The target is the eukaryotic large ribosomal subunit protein eL22.

Target sequence: MTSKTVAKGGSAKTNKKAPQKQKYIIDASSPSRDSIFDSAAFEKFLHDKIKINGRPGQLGDVVTITRSDDHKITITTSTHVFSKRYMKYLTKKFMKKKKIRDWLRVVSTDPHSYEIRYFNISNEAEDDEEE

Starting nanobody binder, numbered sequentially along the chain: QVQLQESGGGLVQAGGSLRLSCAASGNISNIFAAGWYRQAPGKEREFVAGIVLGVRIRYADSVKGRFTISRDNAKNTVYLQMNSLKPEDTAVYYCAVQVYTGLPDQPYEMYWGQGTQVTVSS

Predicted starting complex, target first:
Amino acid sequence: MTSKTVAKGGSAKTNKKAPQKQKYIIDASSPSRDSIFDSAAFEKFLHDKIKINGRPGQLGDVVTITRSDDHKITITTSTHVFSKRYMKYLTKKFMKKKKIRDWLRVVSTDPHSYEIRYFNISNEAEDDEEE
Amino acid sequence: QVQLQESGGGLVQAGGSLRLSCAASGNISNIFAAGWYRQAPGKEREFVAGIVLGVRIRYADSVKGRFTISRDNAKNTVYLQMNSLKPEDTAVYYCAVQVYTGLPDQPYEMYWGQGTQVTVSS
Repeated sequence: MTSKTVAKGGSAKTNKKAPQKQKYIIDASSPSRDSIFDSAAFEKFLHDKIKINGRPGQLGDVVTITRSDDHKITITTSTHVFSKRYMKYLTKKFMKKKKIRDWLRVVSTDPHSYEIRYFNISNEAEDDEEE
Repeated sequence: QVQLQESGGGLVQAGGSLRLSCAASGNISNIFAAGWYRQAPGKEREFVAGIVLGVRIRYADSVKGRFTISRDNAKNTVYLQMNSLKPEDTAVYYCAVQVYTGLPDQPYEMYWGQGTQVTVSS
């Protein structure tokens, strides 16, 4: 059925929902340039801790994690296996494990991106949904 | 290998002021952050104020405008000026510092002082 309905550039699809590719970006550039945030360690932490079917460390072909020279972490999935909120949770978990959570906050900058920032002492901003 | 010595705690009336000091000694060249935490009886230890990289300051919401953190690099000492004290500020106050370890799996380590009691009477 799916193969019969797909033409060159075709739009017809089966009734079954196919998994959707997801891409998330975590921009750690500011605190990483200060040597407060270790983006390489964060990349490894994500590789080891992201759960697929309830099991961590088994990303296989499902999840790709890359780190740019400017300390942006890109997480790409070939399936819809986790939410943007899950990425925020893991980022906070890493910061707490590395004992830097008190200095840094995770701010949503667009629907698929977070930025890791220092707290602003002149303003109190409620930028996180409390879990 | 960092030793911290707090001082300046005590008993004070509500509305009063205290200045806490925390002198750091030992292998202090790798300190990148210093701050103050507090723990009231029956409660978890909570963040009060901190300095990162000597210039980036954060305060807990409950103390903003009343407390001021500062440091004297020549004396390797961090201060907490506490003004307009309230009974809710009663706690053991701990100095803490954070250092680079140079280890990939444990890049940071935190050292704590033994604490100094602050009691604010109503």

All structures and binding outcomes here are computed predictions, untested by experiment.

## Design 1: position 108

Is Y to W at binder position 108 good or bad for binding?

Result: Bad, by prediction. In CDR3, Y108 hydrogen-bonds to the backbone of target S35 and I36 and rests against target I36, K98 and I100. With tryptophan, the binder cannot be placed reliably, perhaps because the double ring is too bulky. The starting design stays.

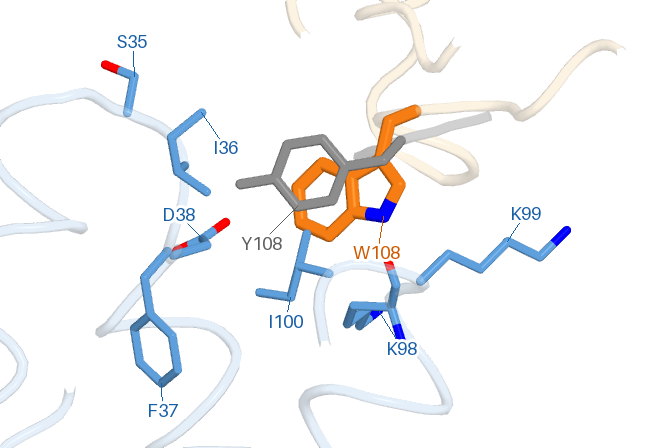
Y to W at position 108, overlaid on the earlier pose, with the old side chain gray, the new one orange, and target residues including I36, K98 and I100 blue. Only one of the repeated predictions is pictured each time, with dashes for its possible hydrogen bonds; a bond that most other predictions lack is treated as absent in the text.

## Design 2: position 100

Where does Y to L at position 100 stand against the best design so far?

Result: Level in predicted binding. This CDR3 residue still touches target S35 but loses its hydrogen bonds to the backbone of target D34 and S35. A new backbone hydrogen bond between binder I57 and target I121 may compensate. The mutation is not kept.

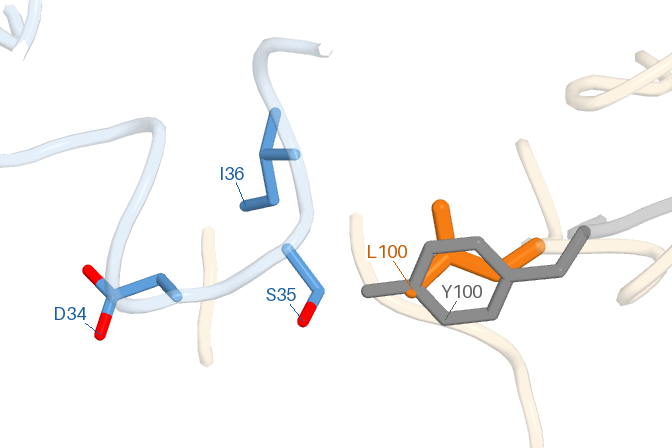
Y to L at position 100, beside target D34, S35 and I36.

## Design 3: positions 50 and 108

Are G to T at position 50 and Y to A at position 108 harmful or helpful together?

Result: Harmful, as modelled, and the pose becomes uncertain. Alanine removes the ring that lies against target I36 and I100, while threonine adds bulk where G50, in CDR2, grazes target W103. Either could be responsible, and neither is kept.

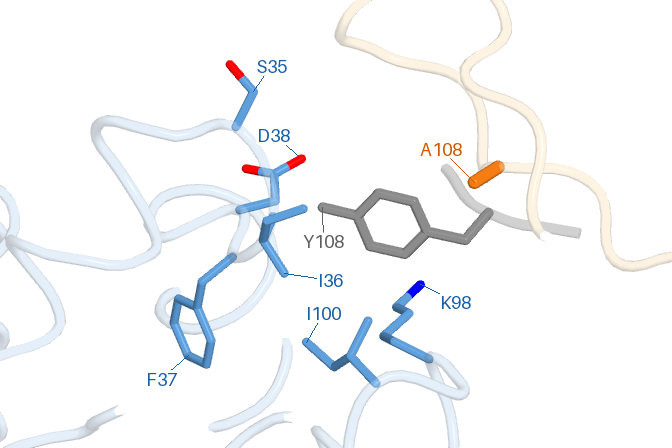
Y to A at position 108, overlaid on the earlier pose near target I36, K98 and I100.

## Design 4: position 108

Would Y to F at position 108 help or hurt the interaction?

Result: It is predicted to help. Removing the hydroxyl ends the hydrogen bonds to the target backbone, yet the ring still meets target I36 and I100. Since tryptophan fares worse, this greasy patch seems to suit a single nonpolar ring. F108 carries forward.

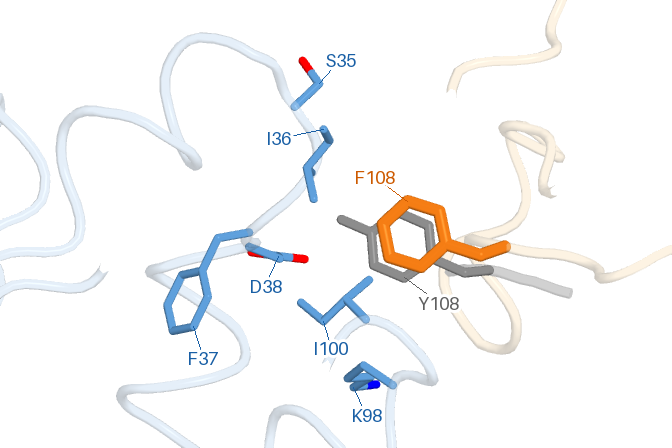
Y to F at position 108, with target S35, I36, K98 and I100.

## Design 5: positions 56 and 57

Would R to M at position 56 with I to L at position 57 make the nanobody bind any differently?

Result: Yes, far more weakly in the prediction. In CDR2, R56 leans on target Y118, while I57 only brushes target F119, N120 and I121. The variant has no dependable pose. Losing arginine's charged tip may matter, but the two effects cannot be separated. Both mutations are dropped.

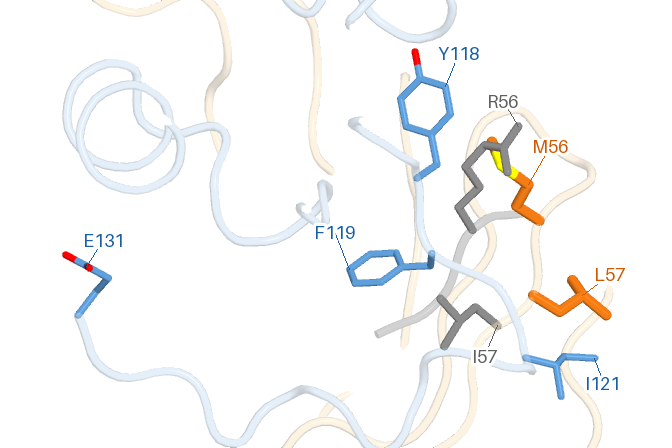
R to M at position 56 and I to L at position 57, near target Y118, F119 and I121.

## Design 6: position 52

Before V to L at position 52 goes on the order sheet, does it hurt binding?

Result: No, it is expected to help. Both side chains sit against target W103 and Y118 from CDR2. Elsewhere, binder L53 loses contact with target Y118, and binder Y100 loses its hydrogen bond to target D34. The contacts do not explain the gain, though the longer leucine may fit the aromatic rings more snugly. L52 is kept.

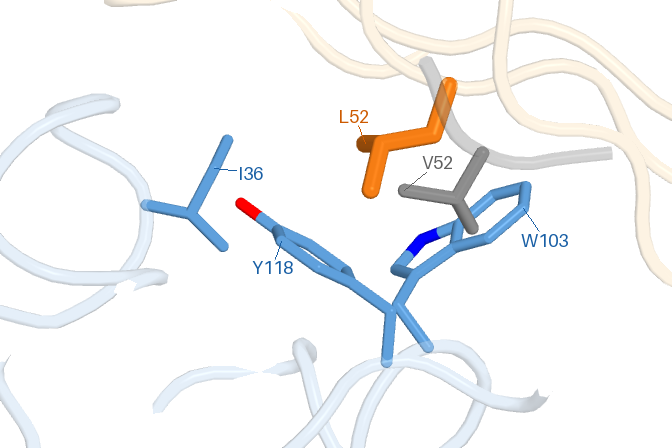
V to L at position 52, among target I36, W103 and Y118.

## Design 7: position 32

Good or bad for binding: F to N at position 32?

Result: Very bad, by prediction. F32, in CDR1, rests on target I36, and with asparagine no convincing pose emerges. A polar amide is probably a poor partner for that hydrocarbon side chain. The mutation is discarded.

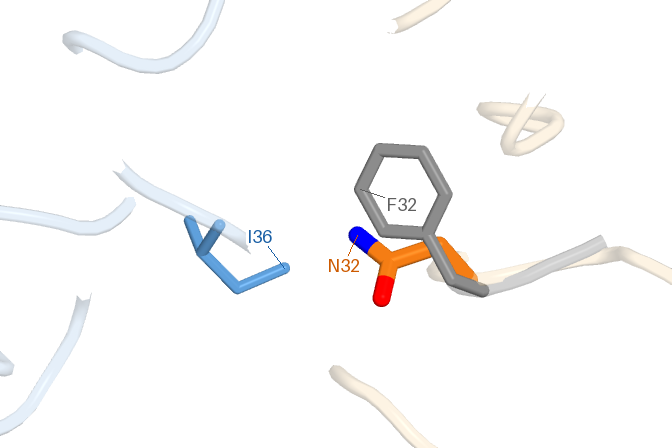
F to N at position 32, overlaid on the earlier pose beside target I36.

## Design 8: positions 32, 34 and 106

Where does a design with F to V at position 32, A to V at position 34 and Q to L at position 106 stand?

Result: Ahead of the best design so far in computed binding. The new V32, V34 and L106 only skim target I36, W103 and K99, respectively. The benefit may be indirect: binder L52 now reaches target I36, binder R58 meets target W103, and binder P104 makes a backbone hydrogen bond to target K98. No single mutation can be credited, and all three carry forward.

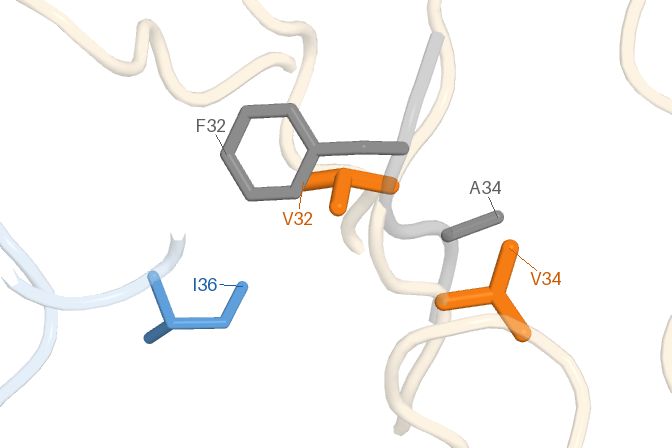
F to V at position 32 and A to V at position 34, with target I36.

## Design 9: positions 52, 57 and 58

Is it harmful or helpful to combine L to I at position 52, I to V at position 57 and R to Y at position 58?

Result: Very harmful, as modelled. Beforehand, L52 contacts target I36, W103 and Y118, I57 contacts target I121, and R58 hydrogen-bonds to the backbone of target D102. Reshaping this much of CDR2 may spoil its fit, but the new pose is too uncertain to show how. None is kept.

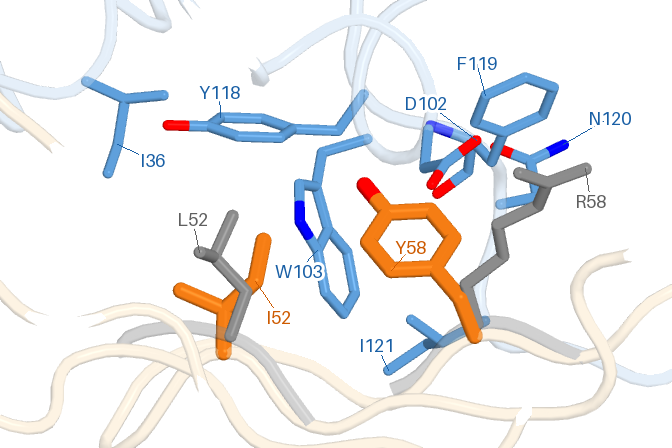
R to Y at position 58 and L to I at position 52, overlaid on the earlier pose near target D102, W103, Y118 and F119.

## Design 10: position 56

Would R to K at position 56 help or hurt?

Result: It is predicted to hurt badly. R56 forms a salt bridge with target D34 and lies against target Y118. Lysine keeps the charge but yields no trustworthy pose, suggesting that arginine's reach and flat guanidinium group matter too. R56 stays.

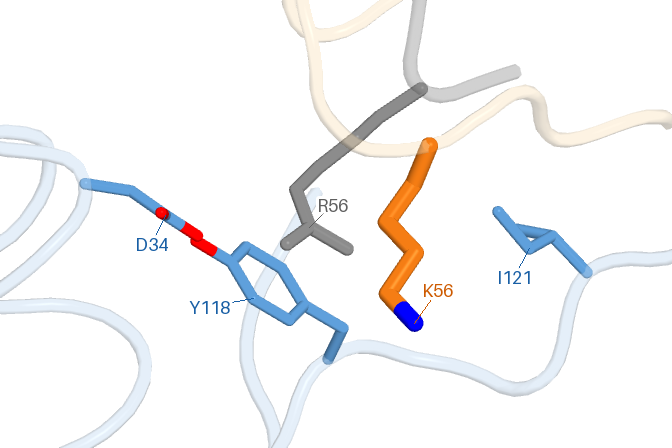
R to K at position 56, with target D34, Y118 and I121.

## Design 11: position 58

Would R to K at position 58 leave the nanobody binding any differently?

Result: Yes, predicted binding is far weaker. Like arginine, lysine hydrogen-bonds to the backbone of target D102 and touches target W103 and F119. Binder framework residue Y37 loses its packing against target D102, but the contacts hardly explain so large a drop. R58 stays.

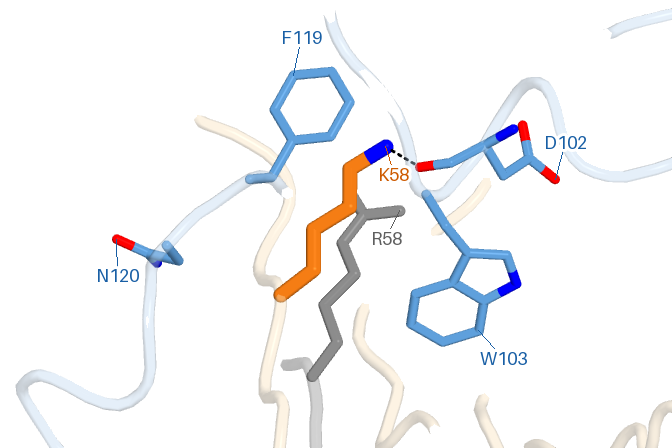
R to K at position 58, with target D102, W103 and F119.

## Design 12: positions 98 and 100

Before ordering Q to L at position 98 with Y to R at position 100, should we expect binding to suffer?

Result: No, predicted binding improves. In CDR3, L98 gives up glutamine's hydrogen bonds to target W103 and the backbone of target K99. R100 hydrogen-bonds to the backbone of target S35, whereas Y100 has no lasting contact by this stage. Binder E109 gains a salt bridge with target K99, although the contacts gained in design 8 disappear. The new polar links may outweigh the losses, and the mutations carry forward as a pair.

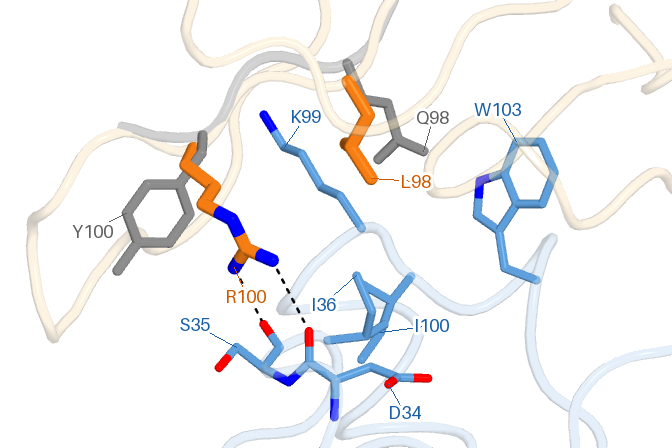
Q to L at position 98 and Y to R at position 100, near target S35, K99 and W103.

## Design 13: positions 101 and 110

Good or bad for binding: T to V at position 101 with M to E at position 110?

Result: Neither, by prediction. CDR3 position 101 makes no stable target contact either way. E110 settles against target K99, but binder E109 loses its salt bridge to that lysine, and binder D105 its backbone hydrogen bond to target K98. These changes may cancel. Neither mutation is kept.

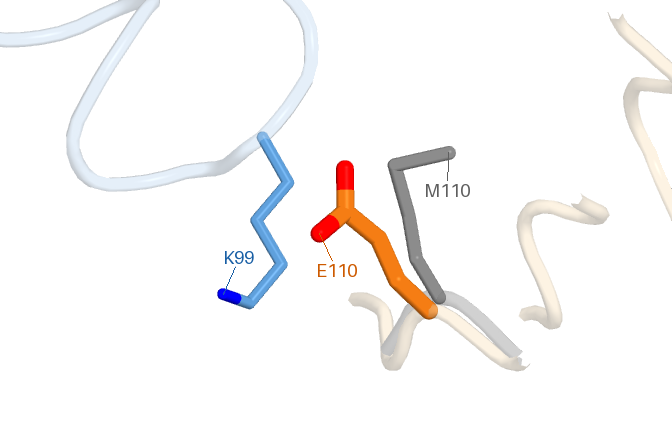
M to E at position 110, beside target K99.

## Design 14: position 107

Where does P to Y at position 107 stand relative to the best design so far?

Result: About level, as computed. Tyrosine touches target K98 more lightly than proline does, and binder R100 and D105 lose their hydrogen bonds to the target. Neighbouring L106 gains contact with target S35, I36 and F37, so CDR3 appears to trade one grip for another. P107 stays.

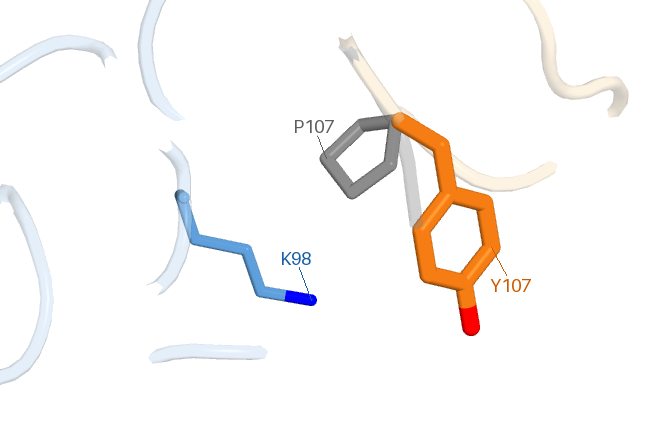
P to Y at position 107, beside target K98.

## Design 15: position 105

Is D to T at position 105 harmful or helpful to the complex?

Result: Roughly neutral in the prediction. D105 makes a backbone hydrogen bond to target K98, which threonine merely grazes. That bond seems to contribute little. The mutation is not adopted.

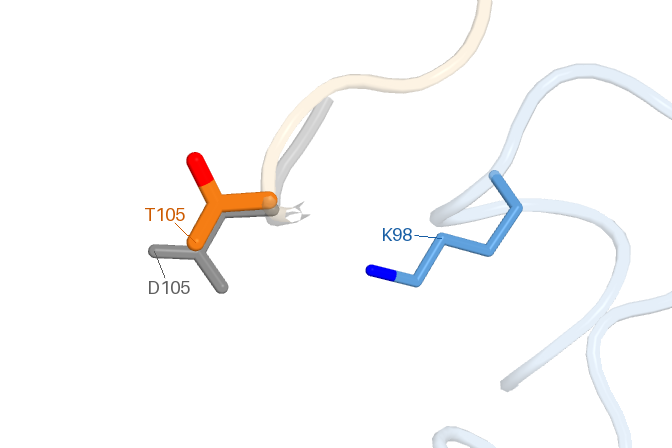
D to T at position 105, beside target K98.

## Design 16: position 98

Would L to K at binder position 98 help or hurt the interaction?

Result: It is expected to hurt greatly. Leucine lightly touches target K99, I100 and W103. Lysine adds a hydrogen bond to the backbone of target K99, but binder E109 loses its salt bridge to that residue. A positive charge may be unwelcome so near a target lysine and nonpolar side chains. L98 stays.

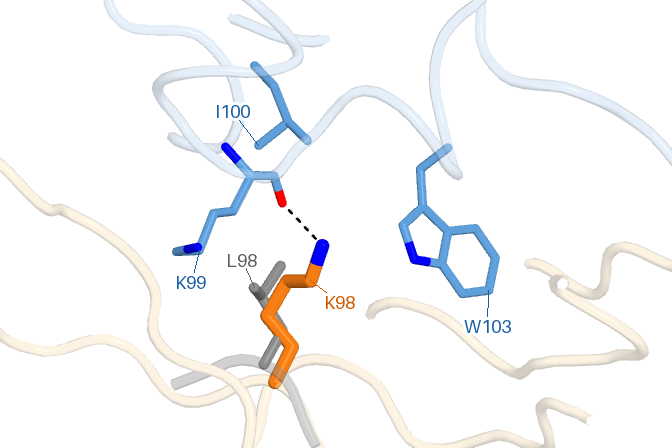
L to K at binder position 98, with target K99, I100 and W103.

## Design 17: position 57

Would I to Y at position 57 change how well the nanobody binds?

Result: No, predicted binding is essentially unchanged. Isoleucine brushes target I121, and tyrosine brushes target F119 instead. Such glancing contact probably leaves room for either side chain. I57 stays.

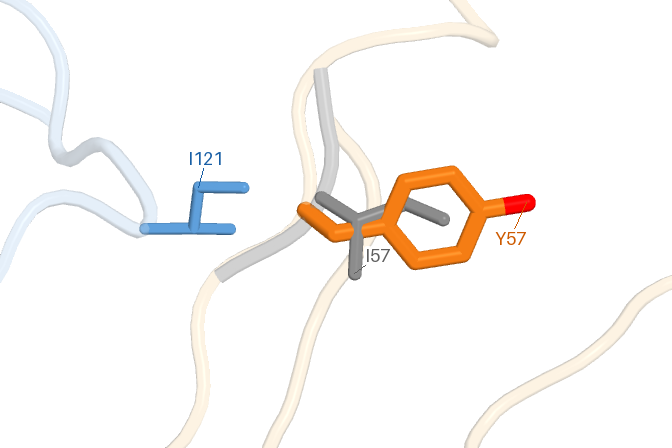
I to Y at position 57, near target I121.

## Design 18: position 50

Before G to S at position 50 is ordered, does it hurt binding?

Result: Yes, modelled binding suffers severely. Serine presses on target W103, which glycine scarcely reaches. Binder L98 also gains contact with that ring, but binder framework residue F47 loses it, and the salt bridge from binder E109 to target K99 breaks. Even a small side chain may crowd the tryptophan out of place. G50 stays.

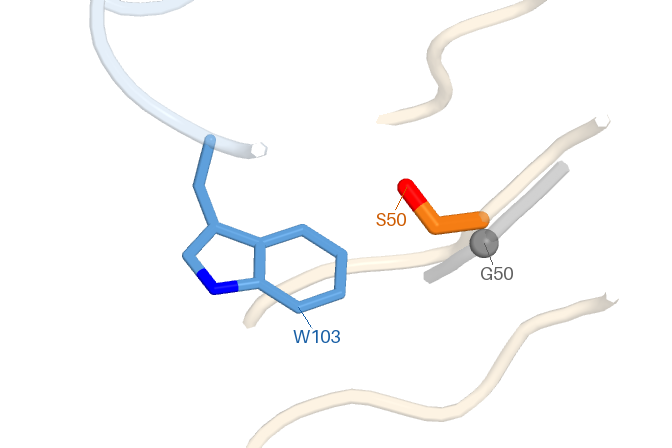
G to S at position 50, beside target W103.

## What the target favors

Design 12 is the best overall, with a confidently modelled interface and far better predicted binding than the start. It carries V32, V34, L52, L98, R100, L106 and F108.

Final sequence: QVQLQESGGGLVQAGGSLRLSCAASGNISNIVAVGWYRQAPGKEREFVAGILLGVRIRYADSVKGRFTISRDNAKNTVYLQMNSLKPEDTAVYYCAVLVRTGLPDLPFEMYWGQGTQVTVSS

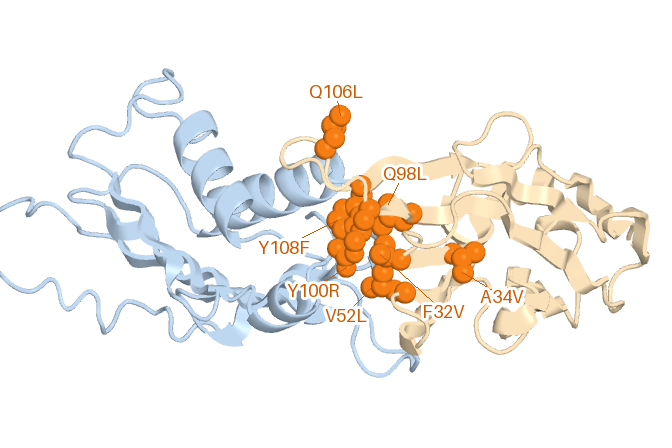
The whole final complex, with the target pale blue, the binder pale orange, and side chains that differ from the start as orange spheres.

The predictions favor nonpolar cover for target I36, I100, W103 and Y118. On the binder, that means phenylalanine over tyrosine or tryptophan at 108 and leucine over valine at 52, alongside the unchanged A33, F47 and L53. Glycine at 50 appears to leave room for target W103.

Around this core, they favor arginine at binder positions 56 and 58, the first facing target D34 and Y118, the second target D102 and F119. Binder Y37, R100 and E109 add polar links to target D102, S35 and K99, respectively. Binder positions 57, 101, 105, 107 and 110 tolerate some change.

The predictions argue against lysine at binder positions 56, 58 or 98, a polar amide at 32, and added bulk at 50. Side-chain fit seems a better guide than hydrogen bonds alone, since a design can shed them and improve, or gain one and fall far behind.